# Substitutions in a minibinder for a cyanobacterial HEPN domain protein

The target is a MAE-28990/MAE-18760-like HEPN domain-containing protein from Cyanophyceae.

Target sequence, possibly a single domain: MKSKLFEDFDERAQEVSKYFFLLQNLEQGSIQLAMGNVKHQKVKKIDTELEKTLKATGFLLLYNLIESTIRNAI

Starting binder sequence: MIDLAAALLKMLEAMLEEIAKEVKTKKKKKIKIFILIPRRKIRRIIRKFVRNDPSNTDAMIYLFRVIKKLIIRLITIIEEEEEEEEEEEKRRK

In silico complex, binder last:
Amino acid sequence: MKSKLFEDFDERAQEVSKYFFLLQNLEQGSIQLAMGNVKHQKVKKIDTELEKTLKATGFLLLYNLIESTIRNAI
Amino acid sequence: MIDLAAALLKMLEAMLEEIAKEVKTKKKKKIKIFILIPRRKIRRIIRKFVRNDPSNTDAMIYLFRVIKKLIIRLITIIEEEEEEEEEEEKRRK
Repeated sequence: MKSKLFEDFDERAQEVSKYFFLLQNLEQGSIQLAMGNVKHQKVKKIDTELEKTLKATGFLLLYNLIESTIRNAI
Repeated sequence: MIDLAAALLKMLEAMLEEIAKEVKTKKKKKIKIFILIPRRKIRRIIRKFVRNDPSNTDAMIYLFRVIKKLIIRLITIIEEEEEEEEEEEKRRK
């Protein structure tokens, strides 16, 4: 059964999932930030402040997902 | 950064409490019970997350998966309750 409420939640949850997939792969080293041209790519390490911001954004996305879904359901 | 993560988790907990109060004043008792039960589980996960490393992405993903499951069950309960109410109204008329 797929209601409008479920479909809206699933769509938002998929976007959050993509974000966490990126974060997880950045931490594992499966995805790397590179600067330079194709021939001479340099891996750039995310500094501590950017890392904190990316993780805080993850919590904000979870917060928004929970709040919007529950408020729409009640 | 630890202060930020703790503040966000506090905001999440407070938001869930306010929504539970709203459900209390409305007709959906099942939603209230469902929210209260997962809140204890979520609080336990948040406590572990803060103790081990509040910036640990794996813990955030685990929390996300738990929350996703709980919200899907909540949606199912709400929709089943609405279907039951519609069927009862038909029988009375």

Nothing here was measured: every structure and every effect on binding is a computational prediction.

## Step 1: Ile19 to Val

Versus the reference (the best design so far, here the starting binder), Ile19 to Val is predicted to bind about equally well. Ile19, in the binder's first helix, rests against target Ile70, whereas the shorter valine only grazes Ile70 and Ile74. Loosening this contact seems to cost little, and the reference keeps Ile19.

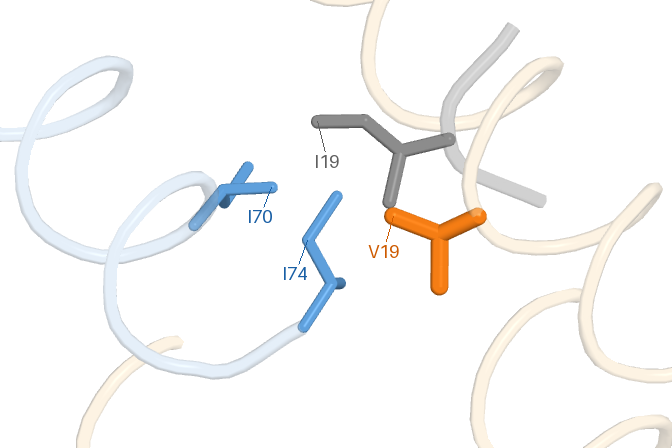
Ile19 to Val near target Ile70 and Ile74, with the old binder overlaid on the new pose, the old side chain gray, the new one orange and target residues blue. Here and below, any dashes link polar atoms that lie close in one sampled model; the text counts only contacts that most of the models share.

## Step 2: Thr57 to Val

The verdict on Thr57 to Val is improved predicted binding. Thr57, at the start of the binder's third helix, lies against target Leu23 and Gln24 and hydrogen-bonds to Glu27. Valine has nearly the same shape, with a methyl in place of the hydroxyl, and packs against all of these residues. Nonpolar contact is probably worth more here than the hydroxyl's hydrogen bond. Val57 enters the reference.

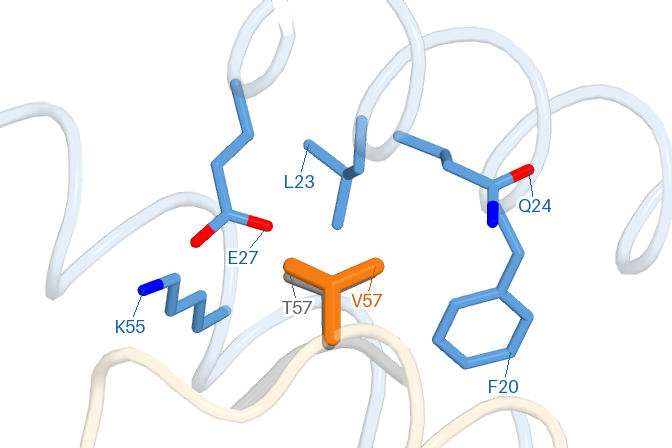
Thr57 to Val among target Phe20, Leu23, Gln24, Glu27 and Lys55.

## Step 3: Glu79 to Asp

Glu79 to Asp appears, in the prediction, to have essentially no effect on binding. Farther along the third helix, Glu79 hydrogen-bonds to Ser3 in a target loop. Aspartate offers the same carboxylate on a shorter arm and preserves that bond. The reference is unchanged.

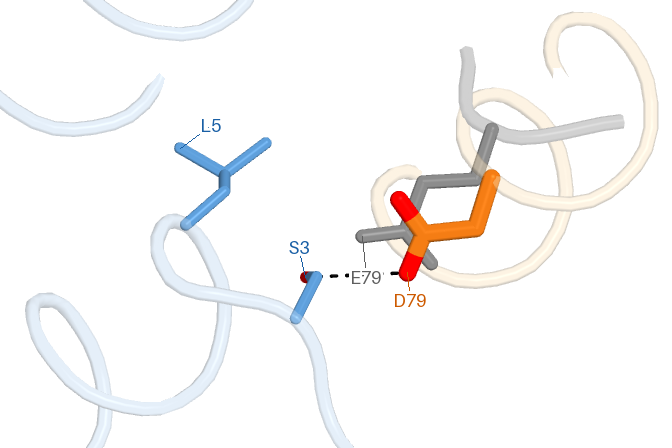
Glu79 to Asp beside target Ser3 and Leu5.

## Step 4: Arg39 to Lys and Ile42 to Lys

Consider Arg39 to Lys with Ile42 to Lys, a pair that tends to leave predicted binding alone. Both positions lie in the binder's second helix, and neither holds a steady contact with the target before or after. Elsewhere, binder Leu4 reaches target Phe59, Leu8 reaches target Leu62, and Ser55 hydrogen-bonds to target Glu27, without net benefit. Neither lysine is kept.

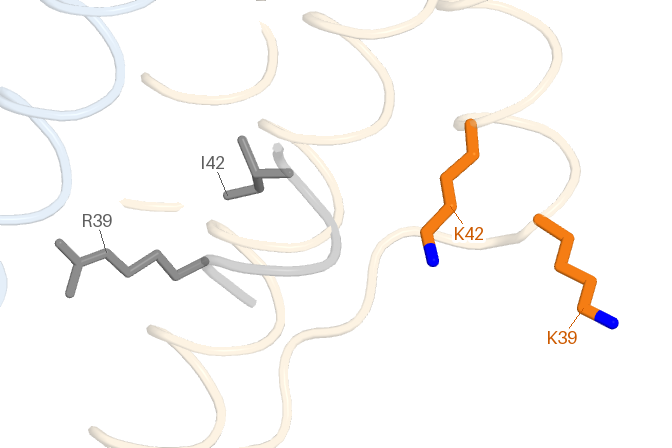
Arg39 to Lys and Ile42 to Lys, with the old binder overlaid on the new pose and no target residue near enough to draw.

## Step 5: Met60 to Val

The Met60 to Val variant is predicted to associate with the target less readily than the reference. From the third helix, Met60 reaches among target Phe20, Lys55, Gly58 and Phe59. The variant cannot be placed reliably on the target, so its contacts are unknown. A short, branched valine plausibly lacks the reach to fill this space. Met60 stays.

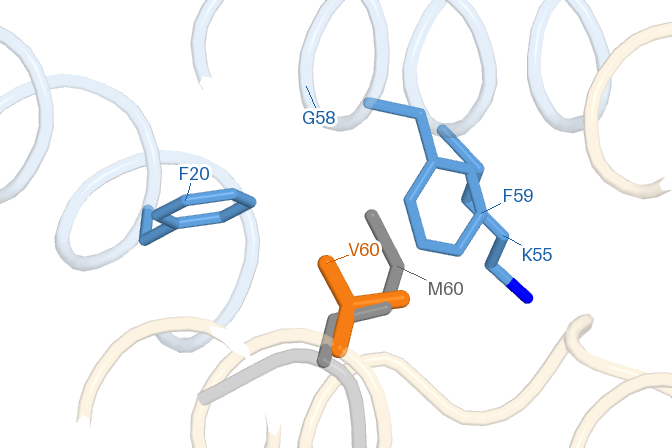
Met60 to Val among target Phe20, Lys55, Gly58 and Phe59.

## Step 6: Arg39 to Lys

Versus the reference, Arg39 to Lys on its own is predicted to bind worse. Arg39 has no steady target contact to lose, and the variant's pose is uncertain. The contacts explain neither this decline nor why the same substitution was tolerated alongside Lys42. The reference stands.

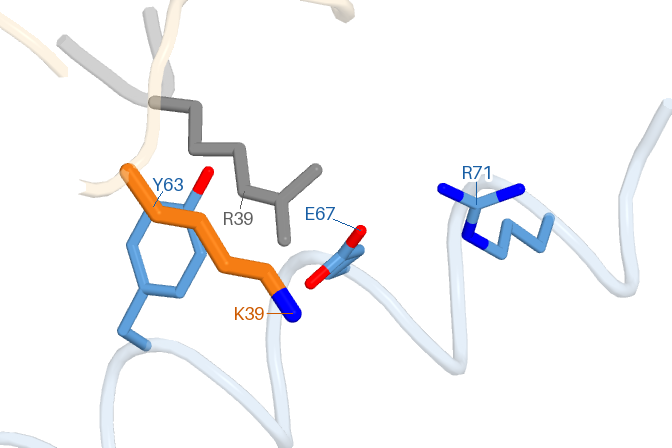
Arg39 to Lys near target Tyr63, Glu67 and Arg71, with the variant overlaid on the earlier design's pose.

## Step 7: Val57 to Asp and Leu63 to Trp

The verdict on Val57 to Asp with Leu63 to Trp is greatly reduced predicted binding. In the reference, Val57 covers target Leu23, Gln24 and Glu27, while Leu63, also in the third helix, touches target Leu62. No dependable pose emerges for the variant. Aspartate might repel Glu27, and tryptophan might crowd the interface, but their effects cannot be separated. Both are dropped.

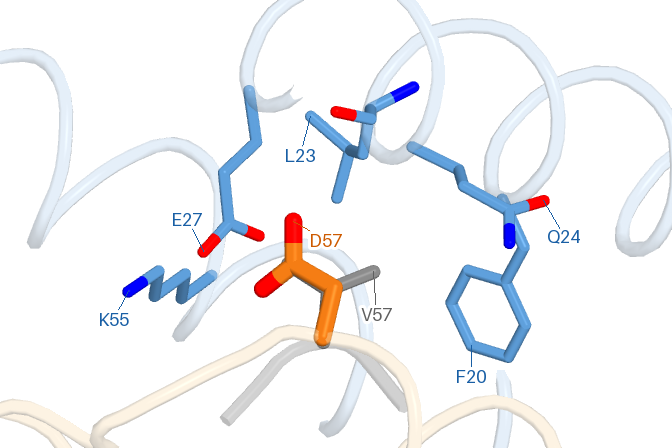
Val57 to Asp among target Phe20, Leu23, Gln24, Glu27 and Lys55.

## Step 8: Lys32 to Arg and Val57 to Lys

Lys32 to Arg with Val57 to Lys appears to impair predicted binding severely, again leaving the pose unresolved. Lys32, in the second helix, has no lasting target contact, so suspicion falls on position 57, though it is not tested alone. Lysine might have paired with target Glu27, yet variants with either charge here fare badly, suggesting that the site prefers a compact, neutral side chain. Neither substitution is kept.

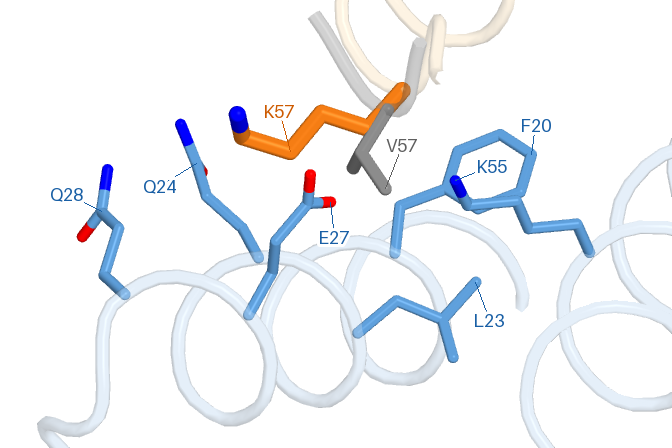
Val57 to Lys near target Leu23, Gln24, Glu27, Gln28 and Lys55.

## Step 9: Arg39 to Leu

Consider Arg39 to Leu, which tends to improve predicted binding. Where arginine had no steady partner, leucine packs against target Ile70. Binder Leu74 also meets Ile70, while binder Ile72 loses target Phe6. The gain probably comes from covering a nonpolar target side chain, something neither arginine nor lysine is seen to do from this position. Leu39 joins the reference.

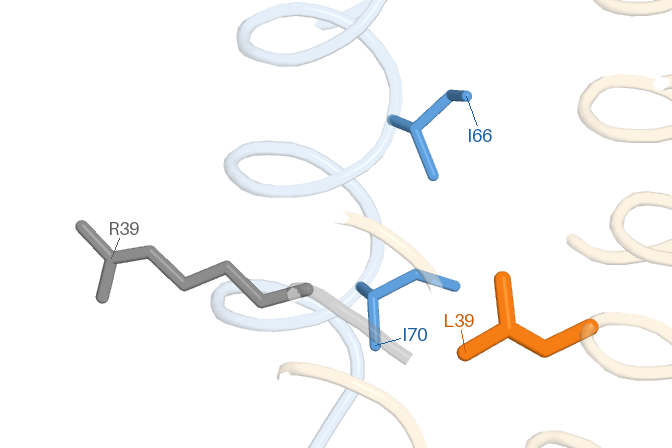
Arg39 to Leu beside target Ile66 and Ile70, with the old binder overlaid on the new pose.

## Step 10: Glu79 to Ser

The Glu79 to Ser variant is predicted to associate about as readily as the reference. Glutamate both touches and hydrogen-bonds to target Ser3, while serine merely brushes it. Meanwhile, binder Leu4 picks up target Leu60, and Met15 picks up target Ile70. Since aspartate and serine are both tolerated, the bond to Ser3 probably contributes little. Glu79 remains.

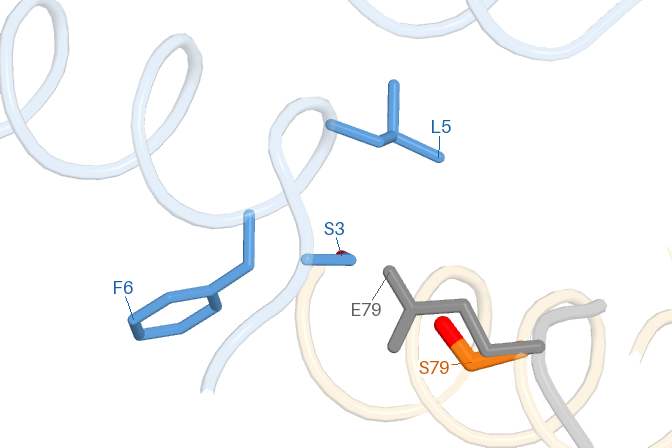
Glu79 to Ser near target Ser3, Leu5 and Phe6.

## Step 11: Ile71 to Glu and Leu74 to Phe

Versus the reference, Ile71 to Glu with Leu74 to Phe is predicted to bind worse. Both sit in the third helix. Ile71 nestles against target Phe9, Ile66 and Thr69; glutamate gives up Ile66 but adds a hydrogen bond to Thr69. Phenylalanine extends position 74's contact from target Ile70 to Thr69 and Ala73. A salt bridge between binder Glu18 and target Arg71 also disappears.

Placing a carboxylate among nonpolar residues may cost more than the new contacts repay, although the phenylalanine could share the blame. The pair is discarded.

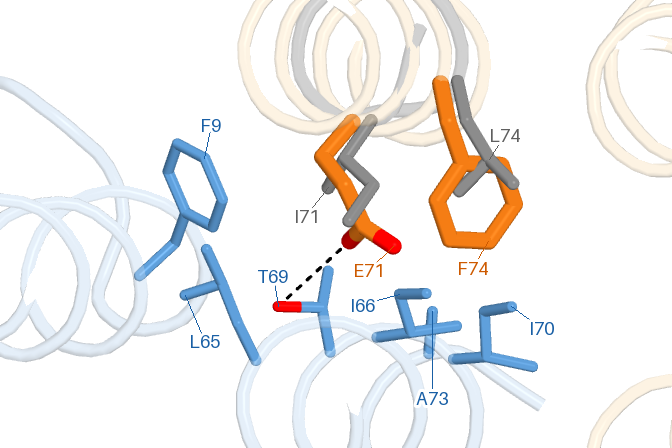
Ile71 to Glu and Leu74 to Phe against target Phe9, Ile66, Thr69, Ile70 and Ala73.

## Step 12: Asn56 to Met

The verdict on Asn56 to Met is sharply reduced predicted binding. Asn56, in the loop before the third helix, only skims target Glu27 and Lys55, whereas methionine packs against Lys55. The binder's first helix also rearranges its contacts, with Ala5 losing target Phe59 and Met15 gaining target Tyr63 and Ile66. These exchanges do not explain so large a loss; perhaps asparagine helps shape the loop. Asn56 is retained.

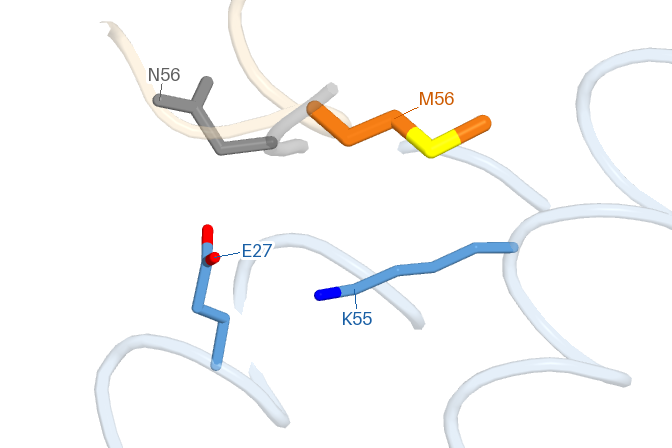
Asn56 to Met beside target Glu27 and Lys55.

## Step 13: Ala5 to Glu

Ala5 to Glu appears to improve predicted binding. Early in the first helix, alanine touches only target Phe59, while glutamate stretches across Lys55, Ala56 and Phe59. The longer side chain likely helps by covering more surface. Its charge may also suit Lys55, though no salt bridge is seen.

Nearby, binder Leu8 gains target Ala56 and Leu9 gains Phe59, while Leu12 takes over target Tyr63 from Leu8 and Met11. Binder Glu18 loses its salt bridge to target Arg71, so that bridge seems dispensable. Glu5 is carried forward.

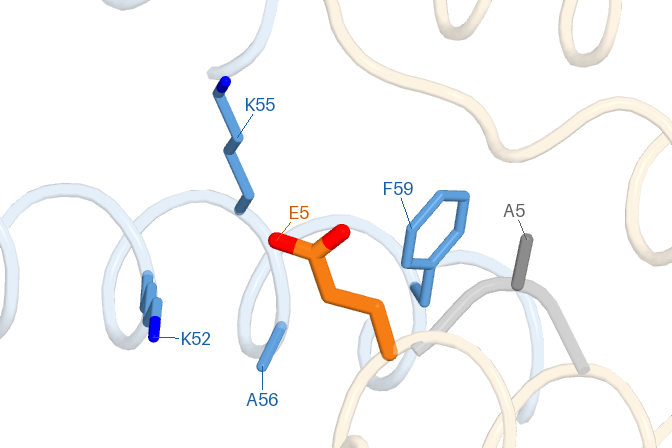
Ala5 to Glu near target Lys52, Lys55, Ala56 and Phe59, with the old binder overlaid on the new pose.

## Step 14: Leu9 to Val and Lys27 to Ser

Consider Leu9 to Val with Lys27 to Ser, which tends to worsen predicted binding. In the first helix, valine still touches target Phe59, as leucine did, but offers less surface. In the following loop, serine loses the contact that Lys27 made with target Ile74. Either shortening could be responsible, and neither is adopted.

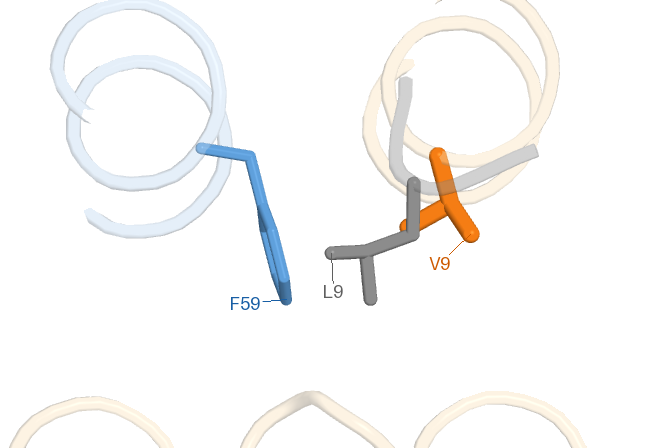
Leu9 to Val beside target Phe59.

## Step 15: Met60 to Glu and Ile72 to Tyr

The variant combining Met60 to Glu and Ile72 to Tyr is predicted to associate about as readily as the reference. Glutamate keeps methionine's contacts with target Phe20, Lys55 and Phe59, perhaps because it too is long and flexible. Later in the third helix, tyrosine preserves isoleucine's packing on target Phe6 and Phe9 and adds a hydrogen bond to Asp10. A gain at one site could be masking a loss at the other. The reference is unchanged.

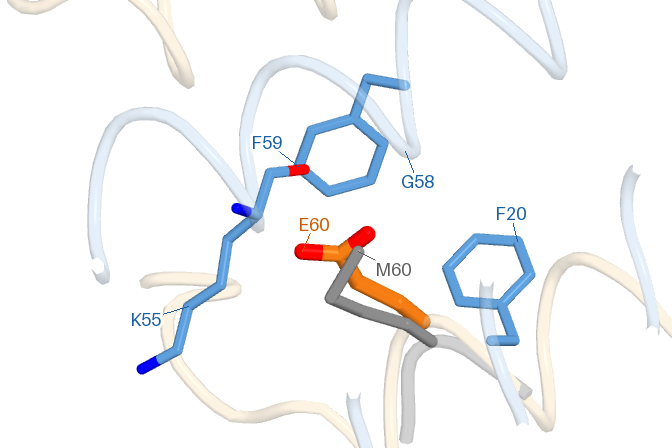
Met60 to Glu among target Phe20, Lys55, Gly58 and Phe59.

## Step 16: Phe49 to Gln

Versus the reference, Phe49 to Gln is predicted to bind far worse. Phe49 reaches from the second helix to target Phe59, and glutamine makes no steady target contact. The first helix suffers too: Leu8 loses target Ala56, Leu9 loses Phe59 and Met15 loses Tyr63. The binder's ring probably both covers Phe59 and supports the packing around it. Phe49 stays.

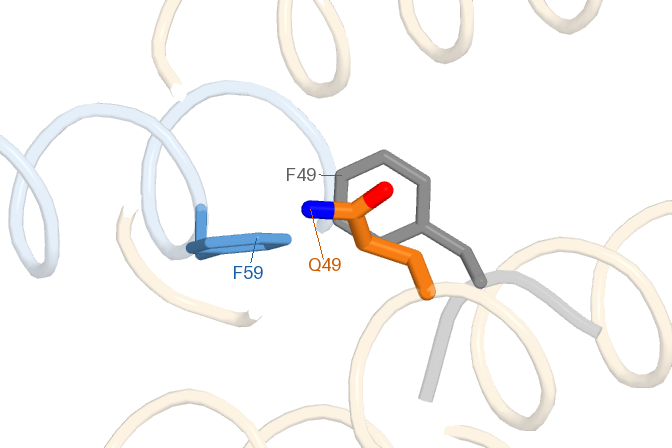
Phe49 to Gln beside target Phe59.

## Step 17: Met60 to Phe

The verdict on Met60 to Phe is reduced predicted binding. The ring retains target Phe20 and Phe59 and reaches Leu62, but loses Lys55. With valine also disfavored and glutamate tolerated in a pair, this site seems to value a long, flexible side chain over hydrophobicity alone. The reference keeps methionine.

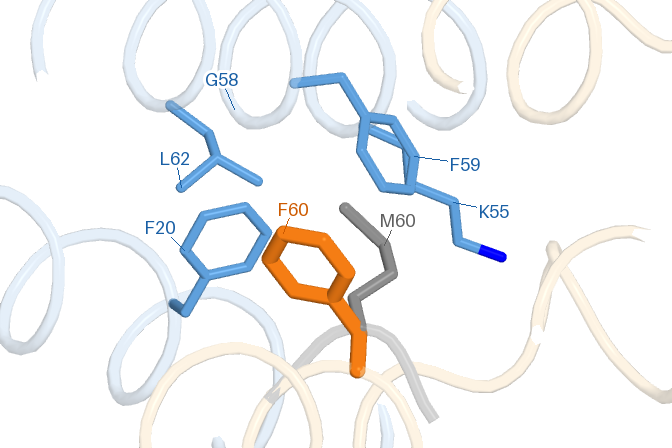
Met60 to Phe among target Phe20, Lys55, Gly58, Phe59 and Leu62.

## Step 18: Leu16 to Tyr

Leu16 to Tyr appears to impair predicted binding. Leu16, in the first helix, lightly touches target Ile66 and Ile70, and tyrosine holds neither. Binder Leu8, Leu9 and Ile19 also lose target Ala56, Phe59 and Arg71, respectively. The larger ring may fit poorly and displace its own helix. Leu16 is retained.

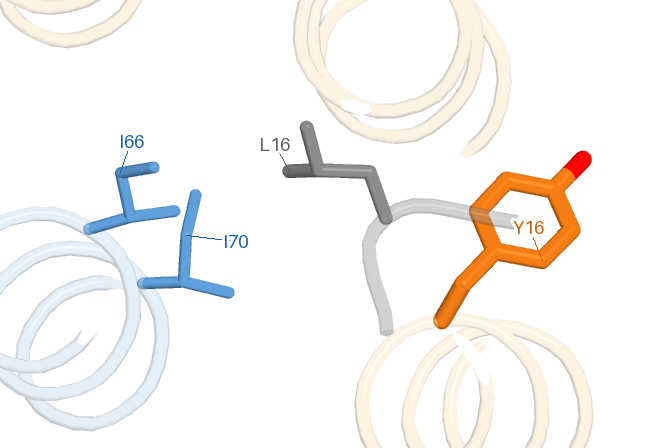
Leu16 to Tyr near target Ile66 and Ile70.

## Step 19: Met15 to Phe and Ile78 to Val

Consider Met15 to Phe with Ile78 to Val, which tends to improve predicted binding. In the first helix, Met15 lies against target Tyr63, Ile66 and Glu67; phenylalanine shifts along that target helix to Glu67, Ile70 and Arg71. In the third helix, valine keeps isoleucine's contact with target Ala73. Binder Ile71 also gains target Ile70, and Ile19 trades target Arg71 for Ile74, which binder Glu22 and Val23 release.

Better coverage around Ile70 is a plausible explanation, but neither substitution is tested alone. Both enter the reference.

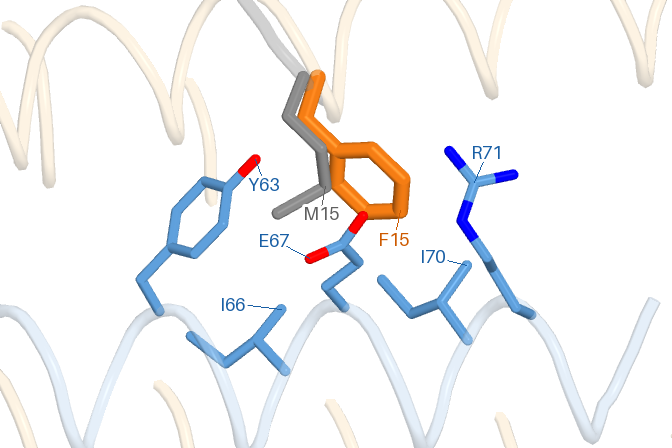
Met15 to Phe among target Tyr63, Ile66, Glu67, Ile70 and Arg71.

## The resulting design

The best design carries Ala5 to Glu, Met15 to Phe, Arg39 to Leu, Thr57 to Val and Ile78 to Val. It is predicted to bind far better than the starting binder, with a confidently modelled interface.

Final binder sequence: MIDLEAALLKMLEAFLEEIAKEVKTKKKKKIKIFILIPLRKIRRIIRKFVRNDPSNVDAMIYLFRVIKKLIIRLITIVEEEEEEEEEEEKRRK

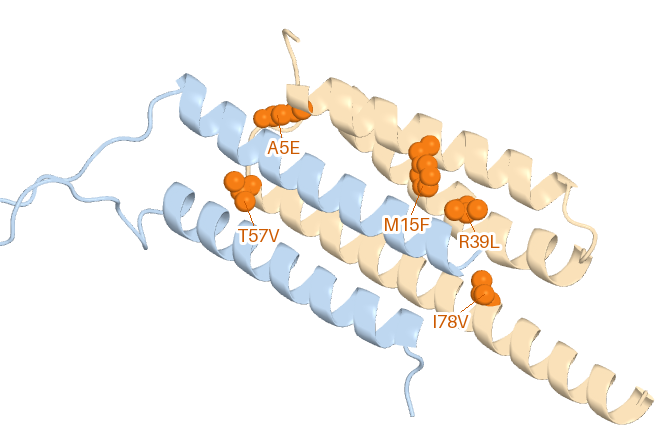
The whole final complex, with the target pale blue, the binder pale orange and side chains that differ from the start as orange spheres.

## What this target wants from a binder

The predictions favor broad, mostly nonpolar coverage of the target's helices. Target Phe59 is a focal point, surrounded by binder Glu5, Leu8, Leu9, Phe49 and Met60. Here they favor an aromatic ring at 49, a long, flexible side chain at 60 and glutamate over alanine at 5.

Around target Leu23, Gln24 and Glu27, a compact, nonpolar Val57 is preferred, with Asn56 kept in the adjoining loop. Binder Asp58, Ile61 and Phe64 engage the target helix bearing Phe20 and Gln24, while Ile71, Ile72 and Ile75 cover target Phe9. Of these, only 71 and 72 were varied, and only in pairs.

Target Ile70 also seems to reward nonpolar neighbors, including binder Phe15, Ile19 and Ile71. Leucine is favored at 39, although its own contact with Ile70 is not evident in the final model. Positions 19 and 79 tolerate shorter side chains.

The predictions argue against valine or phenylalanine at 60, glutamine at 49, methionine at 56, tyrosine at 16 and, less certainly, charge at 57 or 71. Overall, they favor well-fitted packing over extra hydrogen bonds or added bulk for its own sake.